Sequence changes in a minibinder against CusR

The target was the DNA-binding transcriptional activator CusR from Pseudomonadota.

Target sequence: MKILIVEDEIKTGEYLSKGLTEAGFVVDHADNGLTGYHLAMTAEYDLVILDIMLPDVNGWDIIRMLRTAGKGMPVLLLTALGTIEHRVKRTGTGCGRLSG

Starting binder sequence: QRMGTIYVLKLISKLLLVLAGETEYIRKAILRIFHKMADRLKMKFERQGNKKLIKLSKKLMKIIKKMIKSPEYSKKLAKQGRKVLKMMIEVLEQ

Computed backbone of the complex, before any changes:
Amino acid sequence: MKILIVEDEIKTGEYLSKGLTEAGFVVDHADNGLTGYHLAMTAEYDLVILDIMLPDVNGWDIIRMLRTAGKGMPVLLLTALGTIEHRVKRTGTGCGRLSG
Amino acid sequence: QRMGTIYVLKLISKLLLVLAGETEYIRKAILRIFHKMADRLKMKFERQGNKKLIKLSKKLMKIIKKMIKSPEYSKKLAKQGRKVLKMMIEVLEQ
């Protein structure tokens, strides 16, 4: 089972990739939307996890381009994916989902 | 590593909320992936001998399995799953 993570925050992408690989998944990580789009177009993924707020493109635009090109794999858009590290040390303040 | 596991558990917790907006087909496909993730984490905890995390992993898998069998998204089951995930994270942070 192969998963693509599109996340520009390096520490978040690194921890997710290591954790999912340790759990027995094949994981690719892209740190920008255009690289993520290229990977999703050229390889087959069972799941794409995509941060909406990427430095180069909007995550919604990436989904639109993939669907227009006929790629139908599950894509999950997340807000505040890069804040996962911040919340590991703190509890109860994590309503970052509401910002996106 | 422990930090990688915590990040995966937090990812699953966030994704359980997002599933409310997905079609039944996509929701169930993603939940089957979560069930597989939880099972592989359980196997890791079994190798480590962590009885509390093993029990919590089994509970999480049961909740995810109920969500897979449900024809509609259950906010109640998602909340139960996120509560179990929170307890697993708290154990790992000790």

All structures and outcomes below were computational predictions, and real binding may differ.

The first candidate combined I26D and M37I in binder helix 2 and was expected to enhance affinity. I37 lay against target L20 and F25, as methionine had, while position 26 lost a marginal contact with target P74. Binder E22 also came to rest on target L76. Neither change could be credited alone, and both were carried forward as the reference, the best design so far.

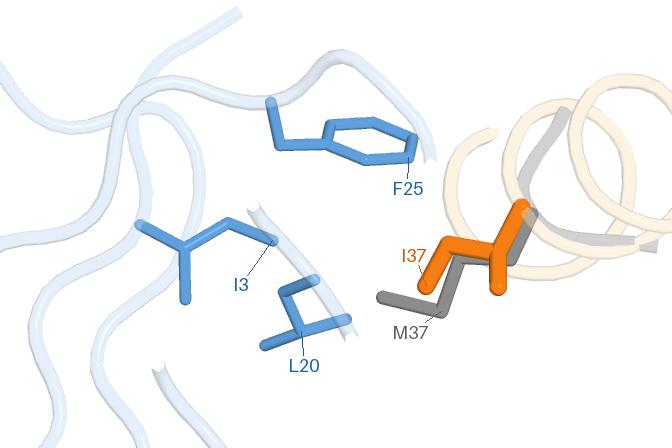
M37I beside target I3, L20 and F25, with the old side chain gray, the new one orange and target residues blue. The close-ups each come from a single predicted structure, whose polar contacts are dashed; the text follows the consensus of the predictions, so the two can differ.

K14E with I33H was expected to reduce affinity sharply. In the reference, binder K14 hydrogen-bonded to the backbone of target T79, and I33 contacted target M1, D46 and L47. The candidate could not be placed reliably. Glutamate cannot donate that hydrogen bond, and histidine may have suited the largely nonpolar patch poorly.

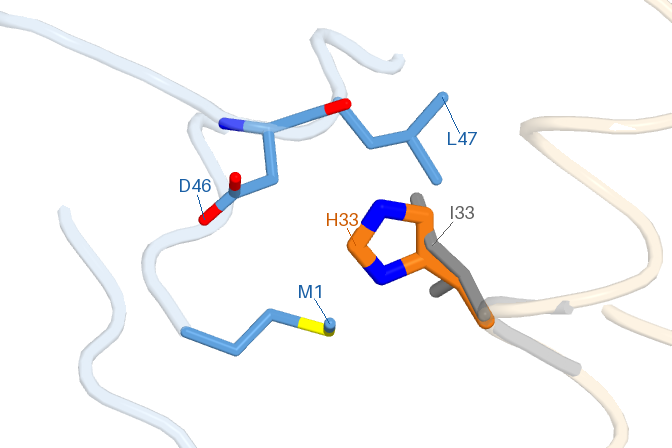
I33H laid onto the reference pose, with target M1, D46 and L47.

Pairing K14V with I37F lowered the expected affinity, and the binding arrangement became uncertain. Valine removed the amine that bonded to target T79, while phenylalanine may have been too bulky beside target L20 and F25.

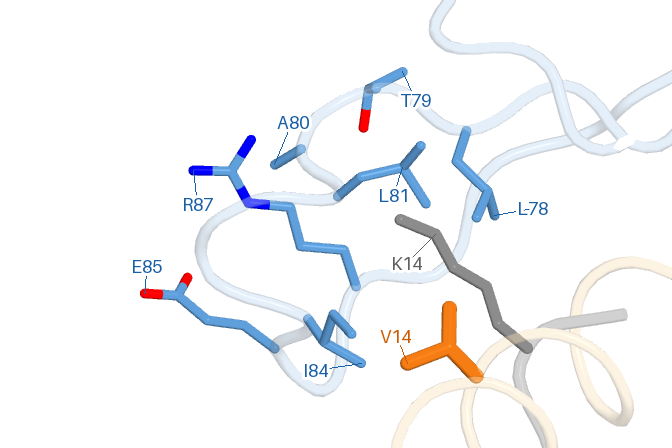
K14V near target L78, T79, L81 and I84.

A large loss of affinity was predicted for Y7R with L41N. Binder Y7 had covered target T12, Y15 and L16, whereas L41 had made no consistent target contact. No dependable pose emerged. Exchanging the aromatic ring for a charge plausibly hurt, although asparagine could also have destabilized helix 2.

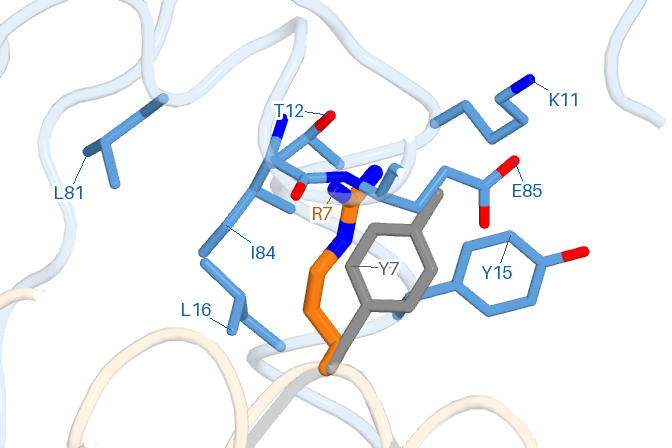
Y7R laid onto the reference pose, near target T12, Y15 and L16.

V8I and I33T together were expected to reduce affinity substantially, and the binder's position was unresolved. Binder V8 had sat against target G19 and L20, where an extra carbon may not have fitted. Threonine at 33 offered less nonpolar surface to target M1 and L47.

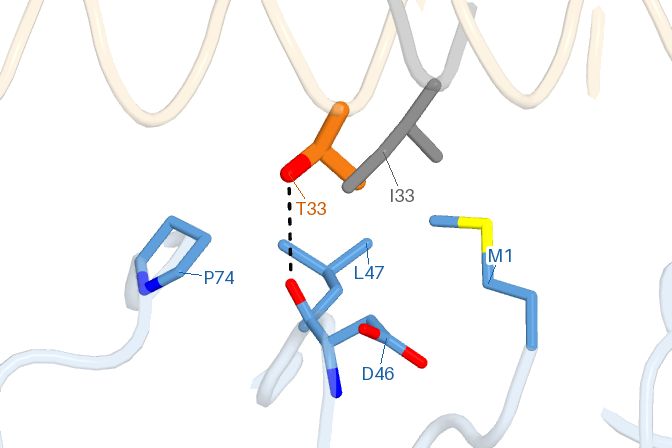
I33T with target M1, D46, L47 and P74.

For Y7F with V18F, expected affinity fell steeply. The first change removed the hydroxyl from the ring beside target T12, Y15 and L16. The second enlarged a residue that had only grazed target L76, L77 and L78. Without a reliable pose, the contacts could not show which mattered.

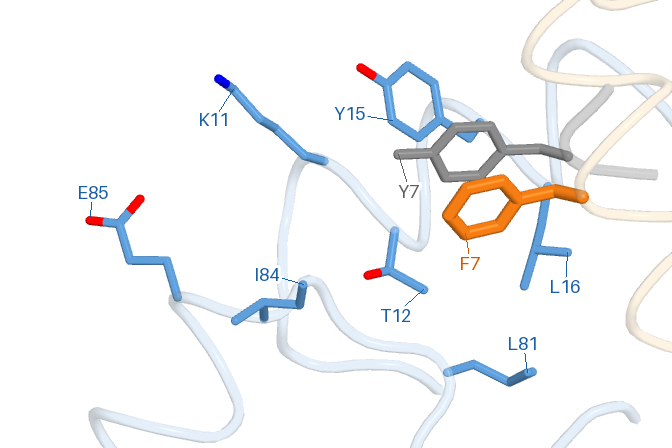
Y7F near target T12, Y15, L16 and L81.

The candidate carrying Q1S and K44I was expected to enhance affinity. Binder Q1 had only brushed target K18 and E22, whereas S1 rested against the former and made a backbone hydrogen bond to the latter. I44 gave up the salt bridge from K44 to target E22, suggesting that this charge pair was dispensable. This candidate became the reference.

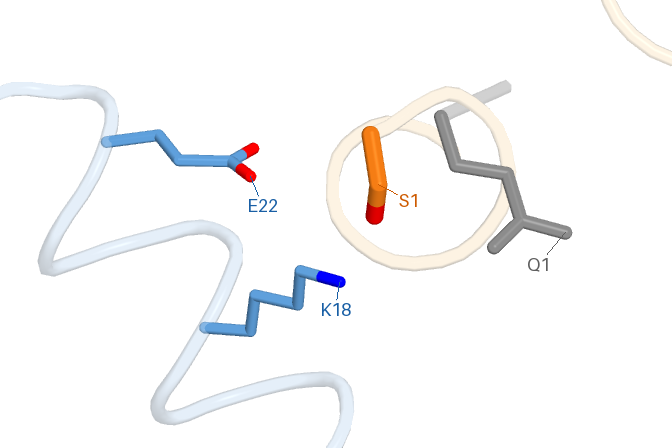
Q1S with target K18 and E22.

Combining Y7F with E22W was expected to weaken binding greatly. Binder Y7 had contacted target T12, Y15 and L16, and binder E22 had reached target L76 from a loop. The candidate had no well-defined placement, possibly because tryptophan crowded that edge of the interface.

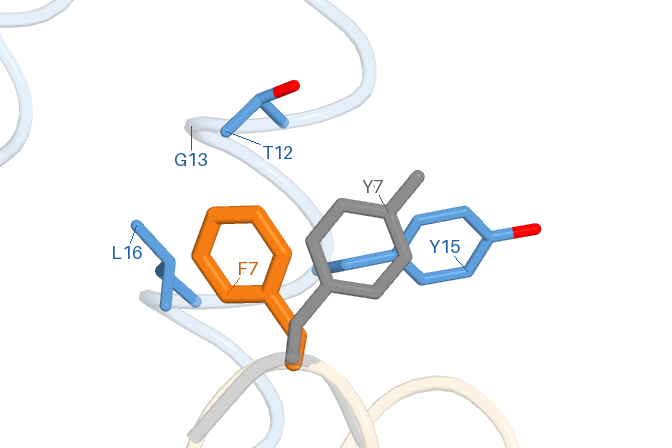
Y7F laid onto the reference pose, with target T12, G13, Y15 and L16.

L17N and A20Q, both in helix 1, were expected to reduce affinity. Neither position held a consistent target contact before or after, so the contacts did not explain the result. The polar replacements may have affected the binder's own fold.

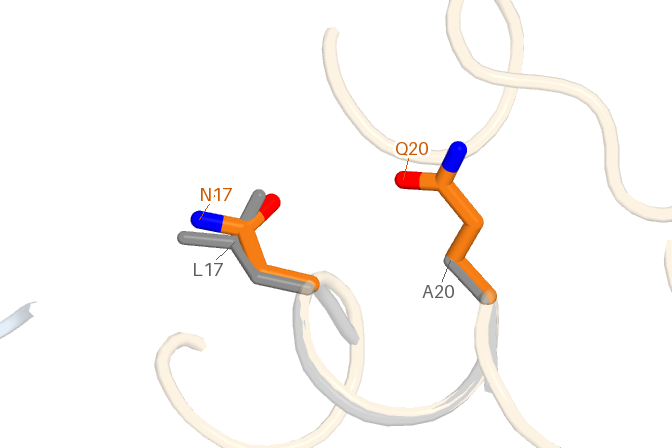
L17N and A20Q, with the old binder laid onto the new pose.

With E22Q and D26L, predicted affinity dropped markedly. Binder L26 gained a firmer contact with target P74, but Q22 only skimmed target L76, C95 and G96. The binder shifted, separating its I30 from target P74 and moving its K36 from target M1 to F25. One added hydrophobic contact thus came with the loss of established ones.

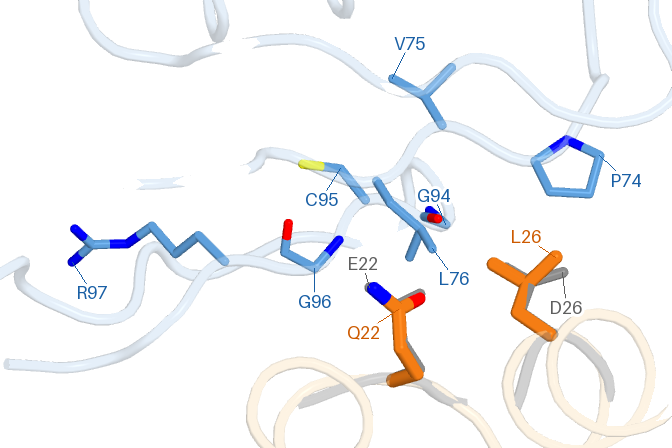
E22Q and D26L near target P74, L76, C95 and G96, with the old binder laid onto the new pose.

G4V with L15F was expected to reduce affinity severely, and no trustworthy arrangement was found. Binder G4 had lain close to target Y15 and G19, and L15 had pressed against target L76 and L78. Both changes added bulk to the binding face of helix 1, which may have prevented a close approach.

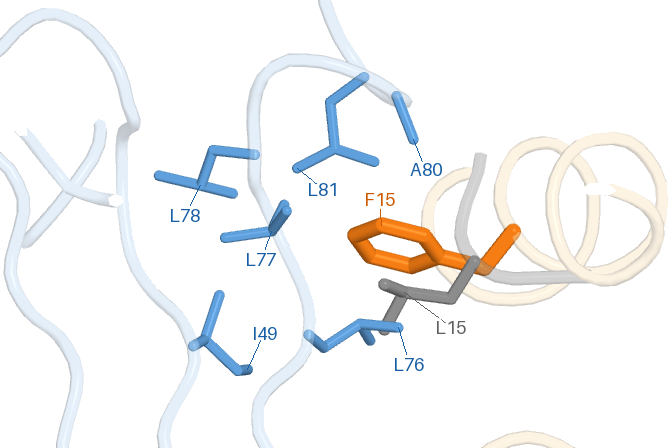
L15F near target I49, L76, L78 and L81.

L15G with K36I was expected to enhance affinity greatly. Glycine kept little of leucine's contact with target L76 and L78, while I36 reached target F25 as well as M1, which lysine had already touched. The binder moved, bringing its A29 onto target P74 and its F34 onto target L76. Removing the leucine may have let helix 2 settle closer, and isoleucine probably suited its nonpolar neighbors, but the two effects were not separated. Both changes entered the reference.

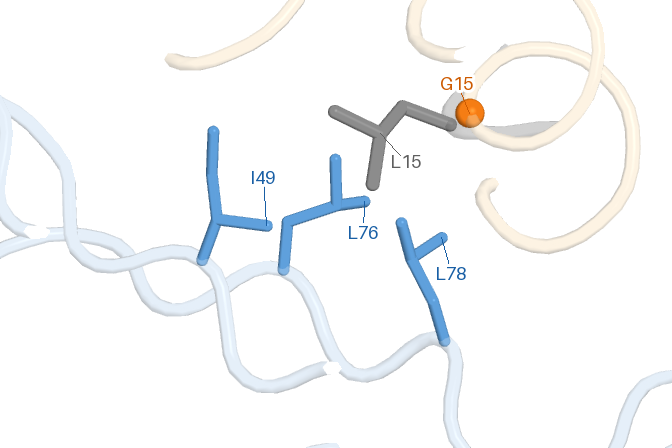
L15G with target I49, L76 and L78.

V18A and I37M left expected affinity about the same. Binder V18 had contacted target L78 and L81, whereas alanine only grazed target L76 to L78. M37 retained the contacts with target L20 and F25. New contacts from binder K14 to target L78 and from binder I30 to target L47 may have compensated for the smaller residue at 18. The reference was kept.

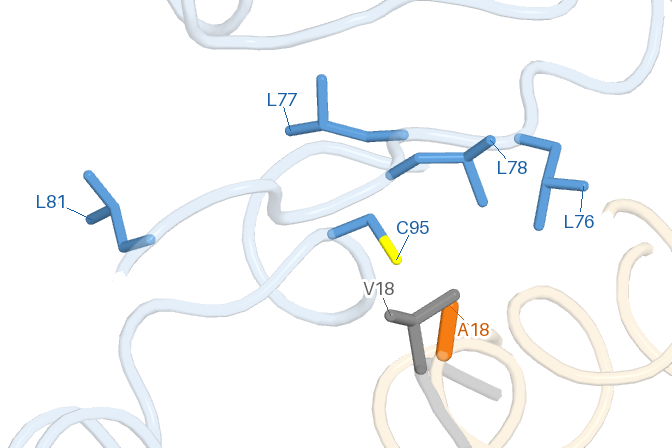
V18A near target L76, L77, L78 and L81.

No appreciable change in affinity was expected from Y7F with E22L, and neither was adopted. F7 preserved tyrosine's contacts with target T12, Y15 and L16, and binder position 22 lost only a faint contact with target V75. The hydroxyl therefore appeared unnecessary. This pointed to V18F and E22W as likelier causes of the earlier losses involving Y7F, although the reference had since changed.

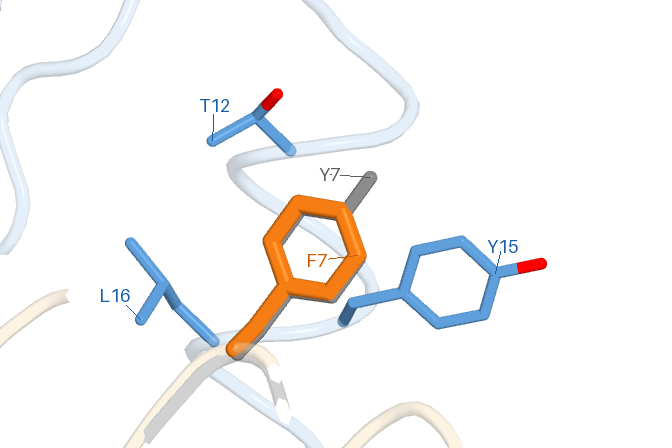
Y7F with target T12, Y15 and L16.

The combination of I36V and I37M roughly matched the reference in predicted affinity and did not replace it. V36 still met target M1 and F25, and M37 still met target L20 and F25, although binder A29 left target P74. Both positions seemed to accept more than one hydrophobic side chain.

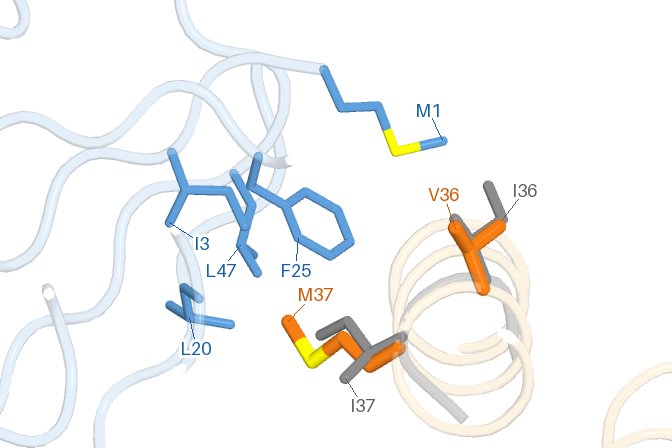
I36V and I37M near target M1, L20 and F25.

L11R with R40K was expected to reduce affinity strongly. Binder L11 had nestled among target L16, I49 and L78. Arginine kept only the first of these and formed a salt bridge with target D51. K40 still touched target A23 but lost R40's contact with target F25 and its hydrogen bonds to the backbone of target A23 and G24. The salt bridge and a new contact between binder V8 and target L16 apparently could not offset these losses.

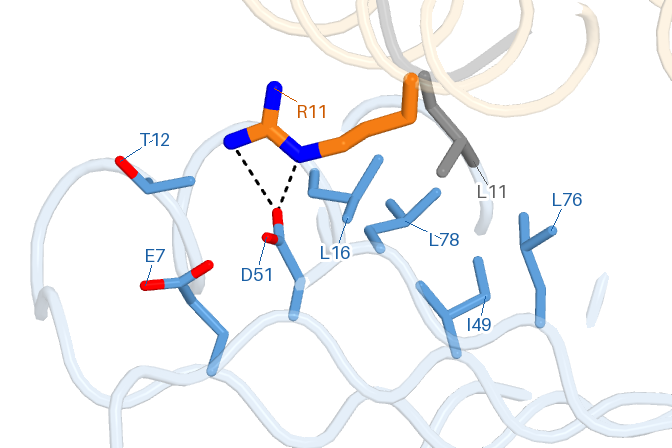
L11R near target L16, I49, D51 and L78.

Y7L and G15L produced a large fall in expected affinity. L7 reached target Y15 but no longer T12 or L16, and the restored binder L15 leaned on target L76. The binder shifted, and its I33 gained target F25, but its A29 and F34 lost target P74 and L76, respectively. This fitted the idea that leucine at 15 held helix 2 away, although losing the ring at 7 could also have been responsible.

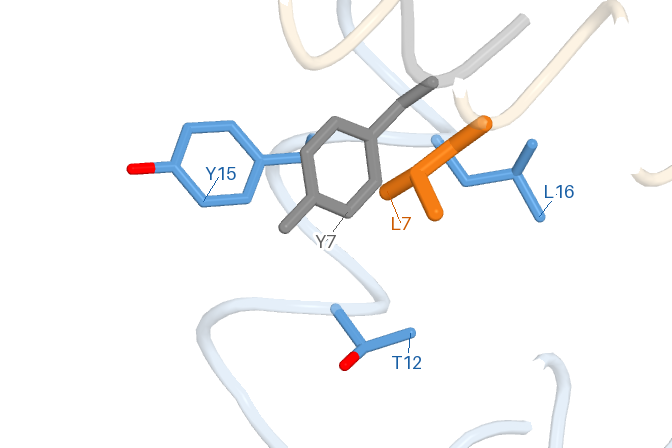
Y7L with target T12, Y15 and L16.

The best design overall carried Q1S, L15G, I26D, K36I, M37I and K44I. Its interface was confidently modelled, and its expected affinity was far higher than that of the starting binder.

Final binder sequence: SRMGTIYVLKLISKGLLVLAGETEYDRKAILRIFHIIADRLKMIFERQGNKKLIKLSKKLMKIIKKMIKSPEYSKKLAKQGRKVLKMMIEVLEQ

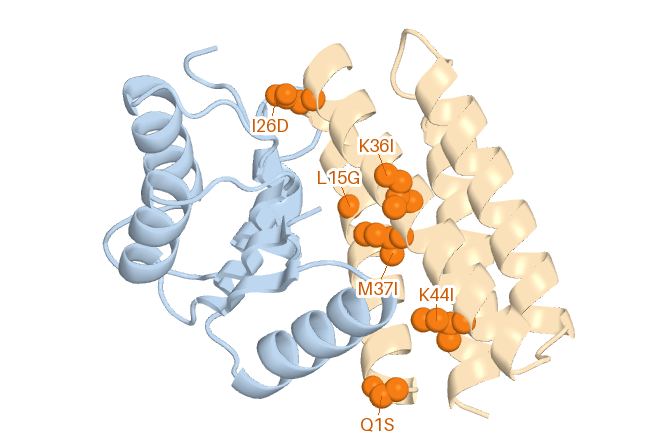
The final complex, with the target pale blue, the binder pale orange and side chains that differ from the start as orange spheres.

Overall, the predictions favored a closely fitted, mostly hydrophobic face built from two binder helices. On helix 1, this meant an aromatic ring at 7 against target T12, Y15 and L16, valine at 8 against target G19 and L20, and leucine at 11 among target L16, I49 and L78. Glycine at 15 was favored in combination with isoleucine at 36. On helix 2, A29, I30 and F34 covered target P74 and L76, while nonpolar side chains at 33, 36 and 37 covered target M1, L20, F25 and L47. Hydrogen bonds from binder S1 to target E22 and from binder R40 to the target backbone completed the interface.

Because changes came in pairs, the evidence against any single one was indirect. The predictions generally disfavored added bulk at binder positions 4, 8, 15 and 18, large aromatic residues at 22 and 37, charged or polar replacements at 7, 11 and 33, and giving up K14 or R40.